# Side-chain variants of a nanobody against a ribosomal protein N-acetylase

The surface covered by the nanobody combined helices, strands and loops, with a patch of phenylalanine and leucine side chains bordered by acidic and polar residues. It belonged to an acetyltransferase, a ribosomal protein N-acetylase from the Terrabacteria group. All structures and binding outcomes described here were computed, and none was measured.

Target sequence: MSCVLETIRLQLRSCQIEDVQIVHMLWINDCIRYFLFDNRVISLDEAQSFVEDSLANFEQHGYGIWLVFERGNDSLVGFAGFLPSQQGTPSLIYGIHPDRWGCGYATEAASAVLNYALENLALSKVRADVDEPNVASVRVLEKLRMRRIGDAIVNGHPLIYFERSRSEESINS

Starting nanobody sequence: QLQLVESGGGLVQAGGSMRLSCAASRNVSIYYDGWHRQAPGKQRELVAKISGDITNYADSVKGRFTISRDNTKNTVYLQMNSLKVEDTAVYYCAALTLVKLRLYWGQGTQVTVSS

This is the structural model for those sequences.
């Protein structure tokens, strides 16, 4: 089922099985995979598996992976969305094609999916985990008003854990 | 340190059952857990994976193997029933973390099914 979000400059639509080649080409880009997949070049079958998982996640949870396009044309900008966590709190994921860096698109796209998750899906909270040296991602998460809730060194990688909770009023009964 | 530690392997007669366990030594956010296996002279193949409530199985094990996860213990299980000689392999636990979708492997545990 297709889910569409819009911002001032962007249209986000849920990825579909027909998008596997587009997703694969985006995710094997040198600059994207440097920050995703730990620089691995994933196979087409792996990309297909992620897209199939996203379709199932949209059915089960209402979230998954969106492809990000400029409004007014079908020019691909990147991707944004959420992956479920085995621990229960979904985690924000995003990436912008390097030809489109420097335009604020990462923050704009991530803000759209974050707002959708907290407001439309009414999720109580979401996470984002980031490598500490990834200063660009840290700054995006801070612009999204995500709060640092911890850090750790995992297999030599210093990580920062971010979280944002939905604003909700207490109702005393 | 994230370490994946498999247990439960060994020798079993054809038709028998065995349960493998894989515990994470550290609580880190996981996208999915899986079991792979590698028979002698063969490529490593996915056996089963679990992400949340969504499971997937190789055709060769459907109906015989069940993957499950105990989130309070950060442990994933593979229940293997109706074992066949061709299930003989080293079984590897795998986890894909949410940060950078990093792939981690356990050291492997031998499962030997005798006829």
């Amino acid at each position: 089922m297709s889910c569409v979000l819009e911002t001032i400059r962007l249209q986000l639509r849920s990825c579909q099985i027909e998008d596997v080649q587009i997703v694969h080409m985006l995710w094997i880009n040198d600059c994207i995979r440097y920050f995703l997949f730990d620089n691995r070049v994933i196979s087409l079958d792996e990309a297909q598996s992620f897209v199939e998982d996203s379709l199932a996640n949209f059915e089960q949870h209402g979230y998954g992976i969106w492809l990000v396009f400029e409004r007014g044309n079908d020019s691909l900008v990147g991707f944004a969305g959420f992956l479920p966590s085995q621990q229960g709190t979904p985690s924000l994921i995003y990436g912008i094609h390097p030809d489109r860096w420097g335009c604020g698109y990462a923050t704009e796209a991530a803000s759209a999916v974050l707002n959708y998750a907290l407001e439309n899906l009414a999720l109580s909270k979401v996470r984002a985990d980031v490598d500490e040296p990834n200063v660009a991602s840290v700054r995006v998460l801070e612009k999204l008003r995500m709060r640092r809730i911890g850090d750790a060194i995992v297999n030599g990688h210093p990580l920062i854990y971010f979280e944002r909770s939905r604003s909700e009023e207490s109702i005393n009964s | 340190q994230l370490q994946l530690v498999e247990s439960g392997g060994g020798l079993v007669q054809a038709g028998g059952s065995m349960r493998l366990s894989c515990a994470a030594s550290r609580n880190v956010s996981i996208y999915y857990d899986g079991w792979h296996r590698q028979a002698p002279g063969k490529q490593r193949e996915l056996v089963a994976k679990i992400s949340g409530d969504i499971t997937n199985y190789a055709d060769s094990v459907k109906g015989r193997f069940t993957i499950s996860r105990d989130n309070t213990k950060n442990t994933v299980y593979l229940q293997m029933n109706s074992l066949k000689v061709e299930d003989t392999a080293v079984y590897y636990c795998a986890a894909l973390t949410l940060v950078k979708l990093r792939l981690y492997w356990g050291q492997g545990t031998q499962v030997t099914v005798s006829s």

Residues were numbered sequentially along each chain, not by an antibody scheme. At the start, the binder's CDR1 and CDR2 loops met target Asp53 and Gln86, while CDR3 reached from target Phe37 and Phe50 to Leu159. Each step mutated the parent sequence, meaning the best design up to that point, and was compared with it.

## The target's strands and neighbouring helix

In step 1, predicted binding was stronger with Val99→Tyr in CDR3. Valine had packed against target Asp129, Val130 and Leu159, whereas tyrosine lay against Val154, His157 and Leu159. The ring's longer reach may have helped in this background, although other contacts also shifted, and binder Ser29 lost its hydrogen bond to target Asp129. Tyr99 entered the parent sequence.

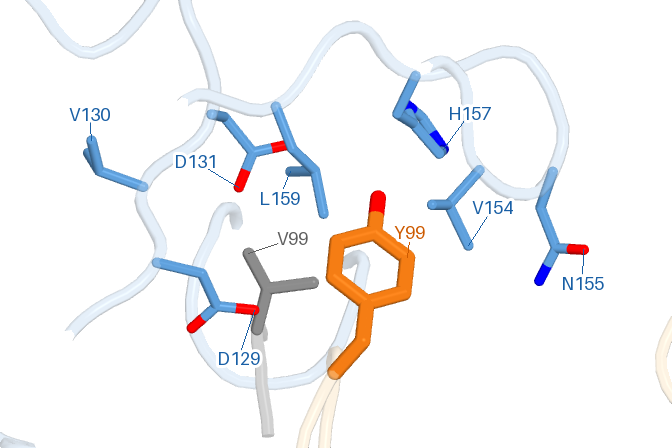
Val99→Tyr is shown with the old side chain in gray, the new one in orange and target residues, including Asp129, Val154, His157 and Leu159, in blue. In every panel, a dashed line is a polar contact in that particular model; the description keeps to bonds found in a majority of the models.

Step 2 combined Ser51→Asn, Gly52→Ala and Ile54→Tyr in CDR2, and predicted binding was greatly reduced. Asparagine, like serine, only grazed the target, and tyrosine kept isoleucine's contacts with target Ala56 and Gln60. Alanine lacked glycine's backbone hydrogen bond to target Gln86. Glycine may have allowed a loop shape that alanine disfavors, but no mutation was isolated, and none was kept.

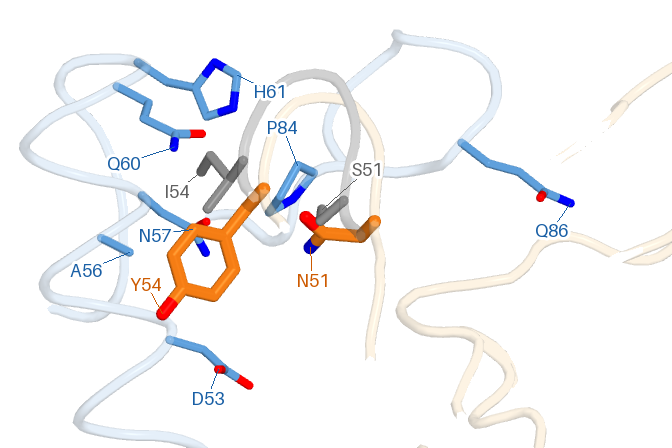
Ile54→Tyr and Ser51→Asn are shown with target Ala56, Asn57, Gln60, Pro84 and Gln86.

Leu96→Ile, in step 3, was predicted to be harmful. This CDR3 leucine had rested on target Phe50, while isoleucine made no steady contact, and binder Asp33 and Gly52 lost hydrogen bonds to target Gln86. Branching closer to the backbone may have fitted this background less well. The parent sequence kept leucine.

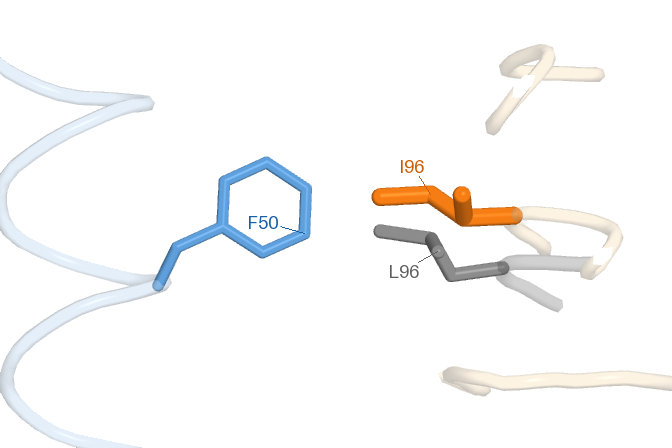
Leu96→Ile is shown beside target Phe50.

Step 4 introduced Leu98→Val, Tyr99→Asn and Tyr104→Ile in CDR3 and gave much weaker predicted binding. Valine preserved leucine's contacts with target Leu83, Ser85 and Ser91. Asparagine hydrogen-bonded to target Asp129 but gave up Val154 and His157, and Ile104 could not replace tyrosine's hydrogen bond to target Asn155. Shrinking all three side chains plausibly loosened the fit, though their separate effects were unknown. The set was discarded.

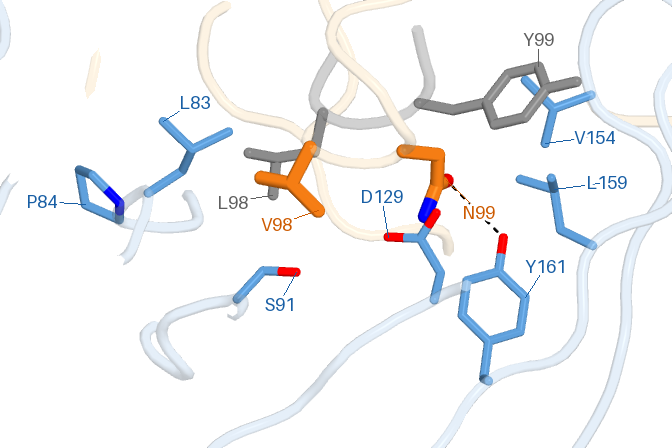
Tyr99→Asn and Leu98→Val are shown with target Leu83, Ser91, Asp129 and Leu159.

With Tyr99→Ile alone, in step 5, predicted binding was again sharply reduced. Isoleucine touched target Asp129 and Leu159 but no longer packed against Val154 or His157, and neighbouring binder Lys100 rearranged its contacts. In this background the loop may have relied on the ring to hold its position. Tyrosine stayed.

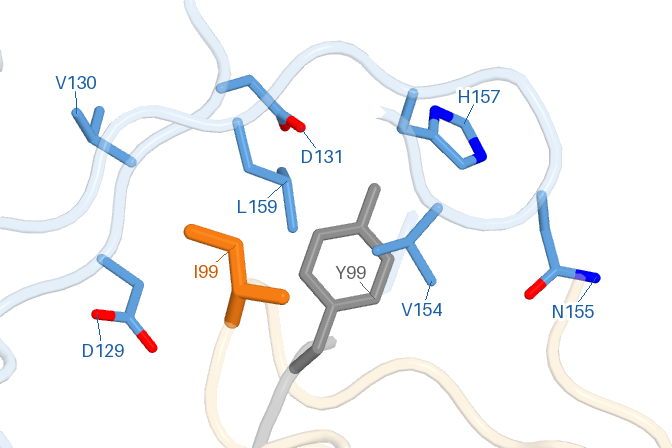
Tyr99→Ile is shown with target Asp129, Val154, His157 and Leu159.

In step 6, Ser51→Val in CDR2 improved predicted binding. Serine had only brushed target Pro84 and Gln86, whereas valine packed against Asp53 on the target helix. A compact nonpolar group probably filled space that serine had left open. Hydrogen bonds to target Gln86 were also redistributed, with gains at the backbone of binder Val28 and Ile30 and losses at binder Asp33 and Ile50. Val51 was carried forward.

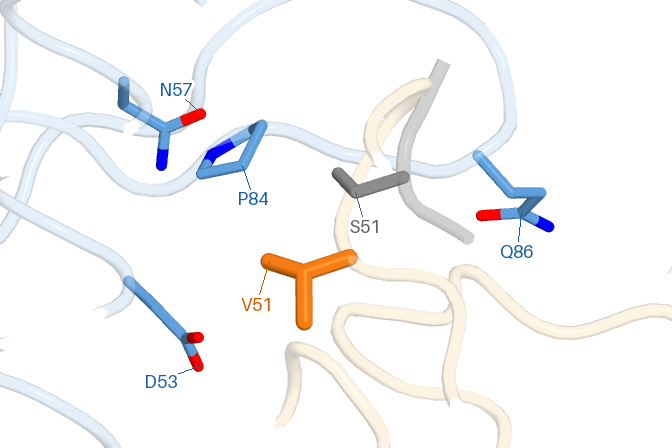
Ser51→Val is shown with target Asp53, Asn57, Pro84 and Gln86.

Step 7, the reversion Tyr99→Val, left predicted binding about unchanged. Tyrosine had by then been hydrogen-bonding to target Asp131 and lying against Val154 and Leu159, while valine contacted Asp129 and Leu159. New hydrogen bonds from binder Gln1 and Leu2 to target Asn155 may have compensated. Tyrosine's earlier advantage thus appeared to depend on the rest of the binder, but the parent sequence retained it.

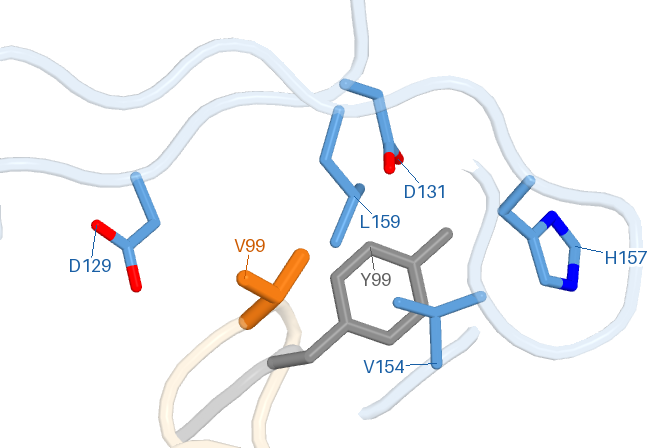
Tyr99→Val is shown with target Asp129, Asp131, Val154 and Leu159.

## CDR3 between the acidic loop and the strands

Step 8 joined Val51→Gly, Leu98→Lys and Lys100→Gly and was predicted to be very harmful. The variant could not be placed reliably on the target, so its contacts were unknown. In the parent sequence, Val51 had met target Asp53, Leu98 had covered target Leu83, Ser85 and Ser91, and Lys100 had formed salt bridges with target Asp38 and Asp131. Lost packing, lost charge pairing or more flexible loops could each have contributed. None of the mutations was retained.

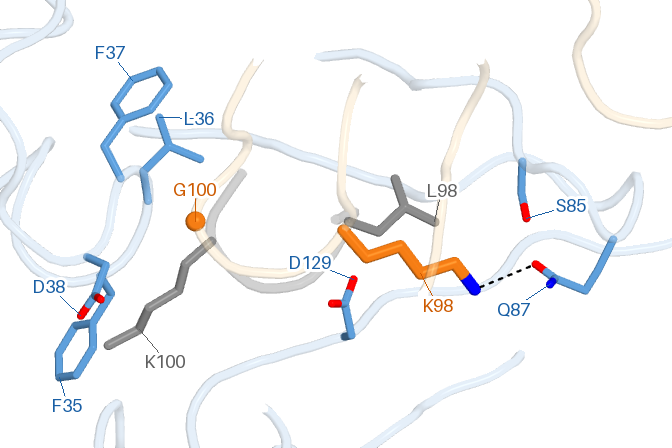
Lys100→Gly and Leu98→Lys are shown with target Phe35, Phe37, Asp38, Ser85 and Asp129.

Together, Tyr32→Ser, Leu96→Ile and Tyr99→Val gave stronger predicted binding in step 9. CDR1 position 32 had no steady target contact before or after. Position 96 lost its glancing contact with target Arg40 and Phe50, and Val99 kept only target Leu159. Elsewhere, binder Lys100 gained hydrogen bonds with target Phe35 and Arg40, and binder Tyr31 settled against target Asp53.

The mutated residues' own contacts did not explain the gain. Neither CDR3 mutation had helped alone, which suggested an indirect role for Ser32, but those tests had used other backgrounds and serine was never tried separately. All three entered the parent sequence.

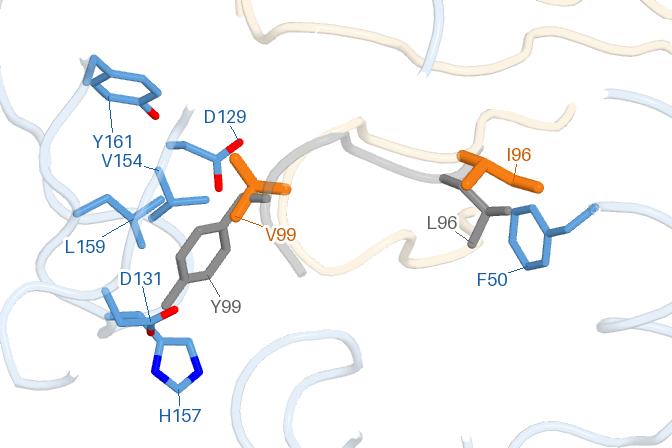
Tyr99→Val and Leu96→Ile are shown with target Phe50, Asp131, Val154 and Leu159.

## CDR2 along the helix

In step 10, Val51→Arg, Gly52→Leu and Ile54→His made predicted binding far weaker. Arginine added a salt bridge to target Asp53 and a hydrogen bond to Asn57, and leucine pressed on target Pro84 and Gln86, which glycine had only skimmed. Histidine traded isoleucine's packing along the helix for a hydrogen bond to target Gln60. Binder Ile30 and Tyr31 meanwhile lost contacts with target Gln86 and Pro84, respectively, so the added bulk may have displaced CDR1. The set was dropped.

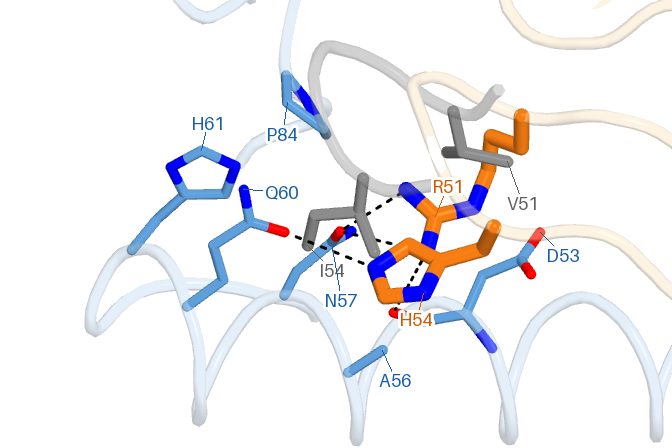
Val51→Arg and Ile54→His are shown with target Asp53, Ala56, Asn57 and Gln60.

Predicted binding was reduced by Ile54→Gln in step 11. Isoleucine had lain across target Ala56, Asn57 and Gln60. Glutamine kept Ala56 and Gln60 and hydrogen-bonded to the latter, but that bond may not have repaid the cost of drawing an amide out of water. The parent sequence kept isoleucine.

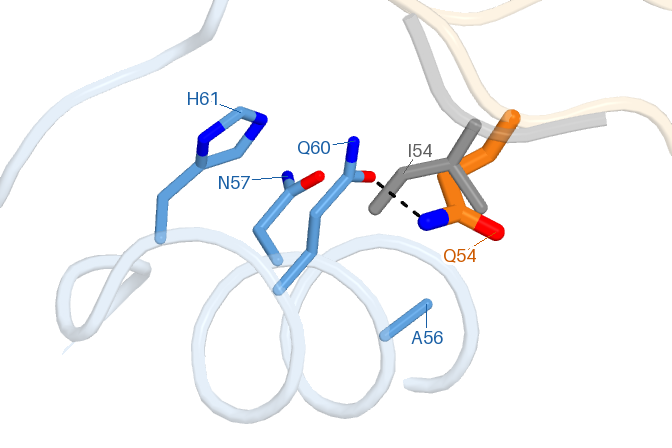
Ile54→Gln is shown with target Ala56, Asn57, Gln60 and His61.

## The rim and the hydrophobic patch

Step 12 reversed a CDR3 charge with Arg102→Glu, which was predicted to be harmless. Arginine was by then making only marginal contact with target Asp38 and Arg40. Glutamate sat near the like charge of Asp38 but hydrogen-bonded to target Asn155. These effects may have cancelled, or both may have been small. The mutation was not adopted.

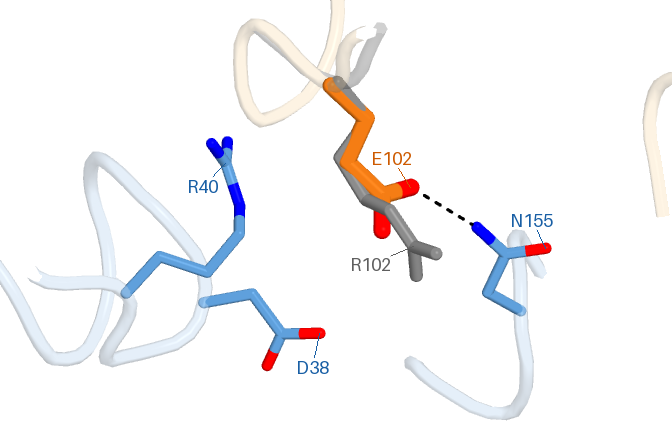
Arg102→Glu is shown with target Asp38, Arg40 and Asn155.

After Val99→Ile in step 13, predicted binding was essentially unchanged. Isoleucine added target Asp129 and Val154 to valine's contact with Leu159, without evident benefit, and valine stayed. Isoleucine had fared much worse in step 5, but that comparison was against tyrosine in a different parent sequence.

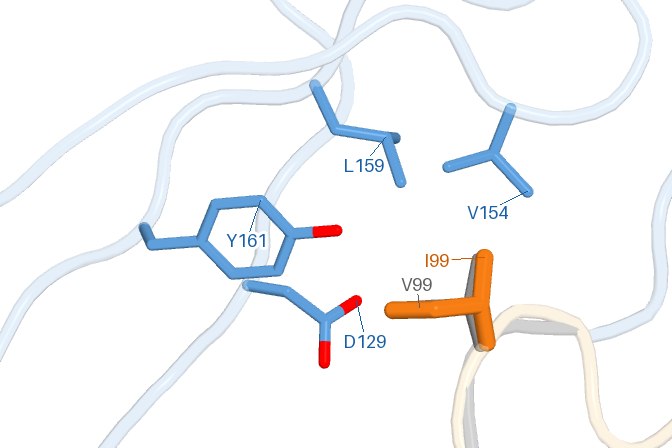
Val99→Ile is shown with target Asp129, Val154, Leu159 and Tyr161.

Ile54→Met, in step 14, was predicted to be harmless. Methionine covered the same target residues as isoleucine, namely Ala56, Asn57 and Gln60. Because methionine resembles glutamine in length, the contrast with step 11 suggested that nonpolar character mattered more here than exact shape. Isoleucine was retained.

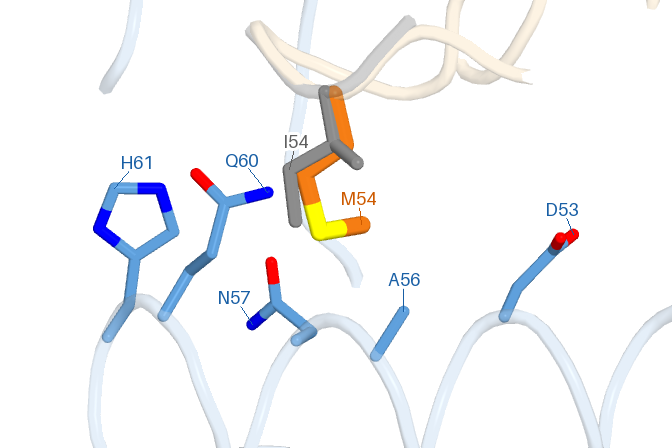
Ile54→Met is shown with target Asp53, Ala56, Asn57 and Gln60.

Step 15 made the CDR3 mutation Leu101→Asp, and predicted binding was far weaker. Leucine had nestled among target Phe37, Phe50 and Leu83, with its backbone hydrogen-bonded to target Arg40. No dependable bound structure emerged for the variant. A short, charged side chain would probably lose that packing and be costly to bury among nonpolar groups. Leucine remained.

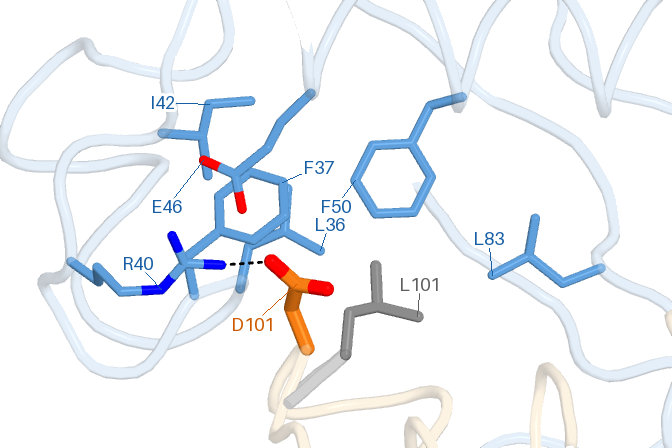
Leu101→Asp is shown with target Phe37, Arg40, Phe50 and Leu83.

In step 16, Ile54→Val left predicted binding much the same. Valine kept the contact with target Gln60 but not those with Ala56 and Asn57, suggesting that a nonpolar residue here did not need to span all three. The parent sequence was left as it stood.

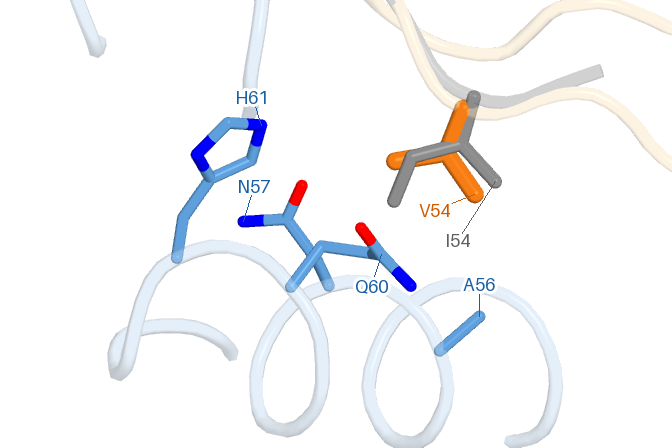
Ile54→Val is shown with target Ala56, Asn57, Gln60 and His61.

## The interface as a whole

The best design was the one from step 9, whose predicted binding was much stronger than that of the start and whose interface was modelled with confidence. It carried Tyr32→Ser, Ser51→Val and Leu96→Ile, with position 99 back at valine.

Best sequence: QLQLVESGGGLVQAGGSMRLSCAASRNVSIYSDGWHRQAPGKQRELVAKIVGDITNYADSVKGRFTISRDNTKNTVYLQMNSLKVEDTAVYYCAAITLVKLRLYWGQGTQVTVSS

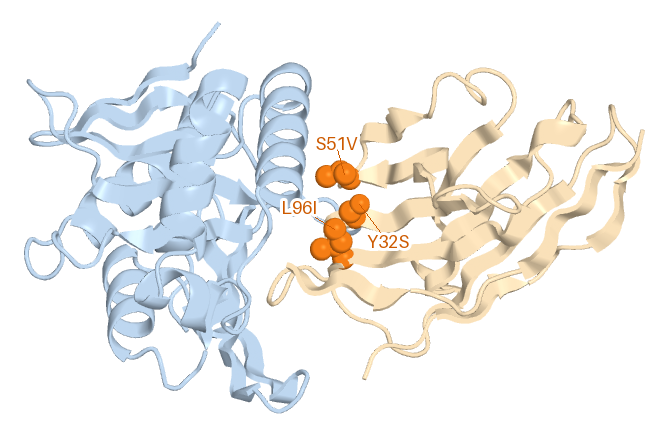
The whole complex is shown with the target in pale blue, the binder in pale orange and the side chains that differ from the start as orange spheres.

The predictions favored a binder that covered the target's hydrophobic patch with nonpolar or aromatic side chains. Binder Leu101, against target Phe37, Phe50 and Leu83, was the clearest case, flanked by binder Tyr31 and Leu98. Around the patch, binder Lys49 and Lys100 paired with target Asp53 and Asp131, binder Tyr104 hydrogen-bonded to target Asn155, and the CDR1 backbone held target Gln86. Apart from Leu101, these residues were mutated only in groups or not at all.

Along the helix, the predictions favored a compact valine at binder position 51 and a nonpolar residue at 54, where isoleucine, methionine and valine were comparable. Position 102 accepted either charge, while preferences at 96 and 99 depended on the surrounding sequence. The changes to avoid were aspartate at 101, glutamine at 54, and combinations that enlarged CDR2 or stripped CDR3 of its packing and charged side chains. New hydrogen bonds or salt bridges did not by themselves ensure stronger predicted binding.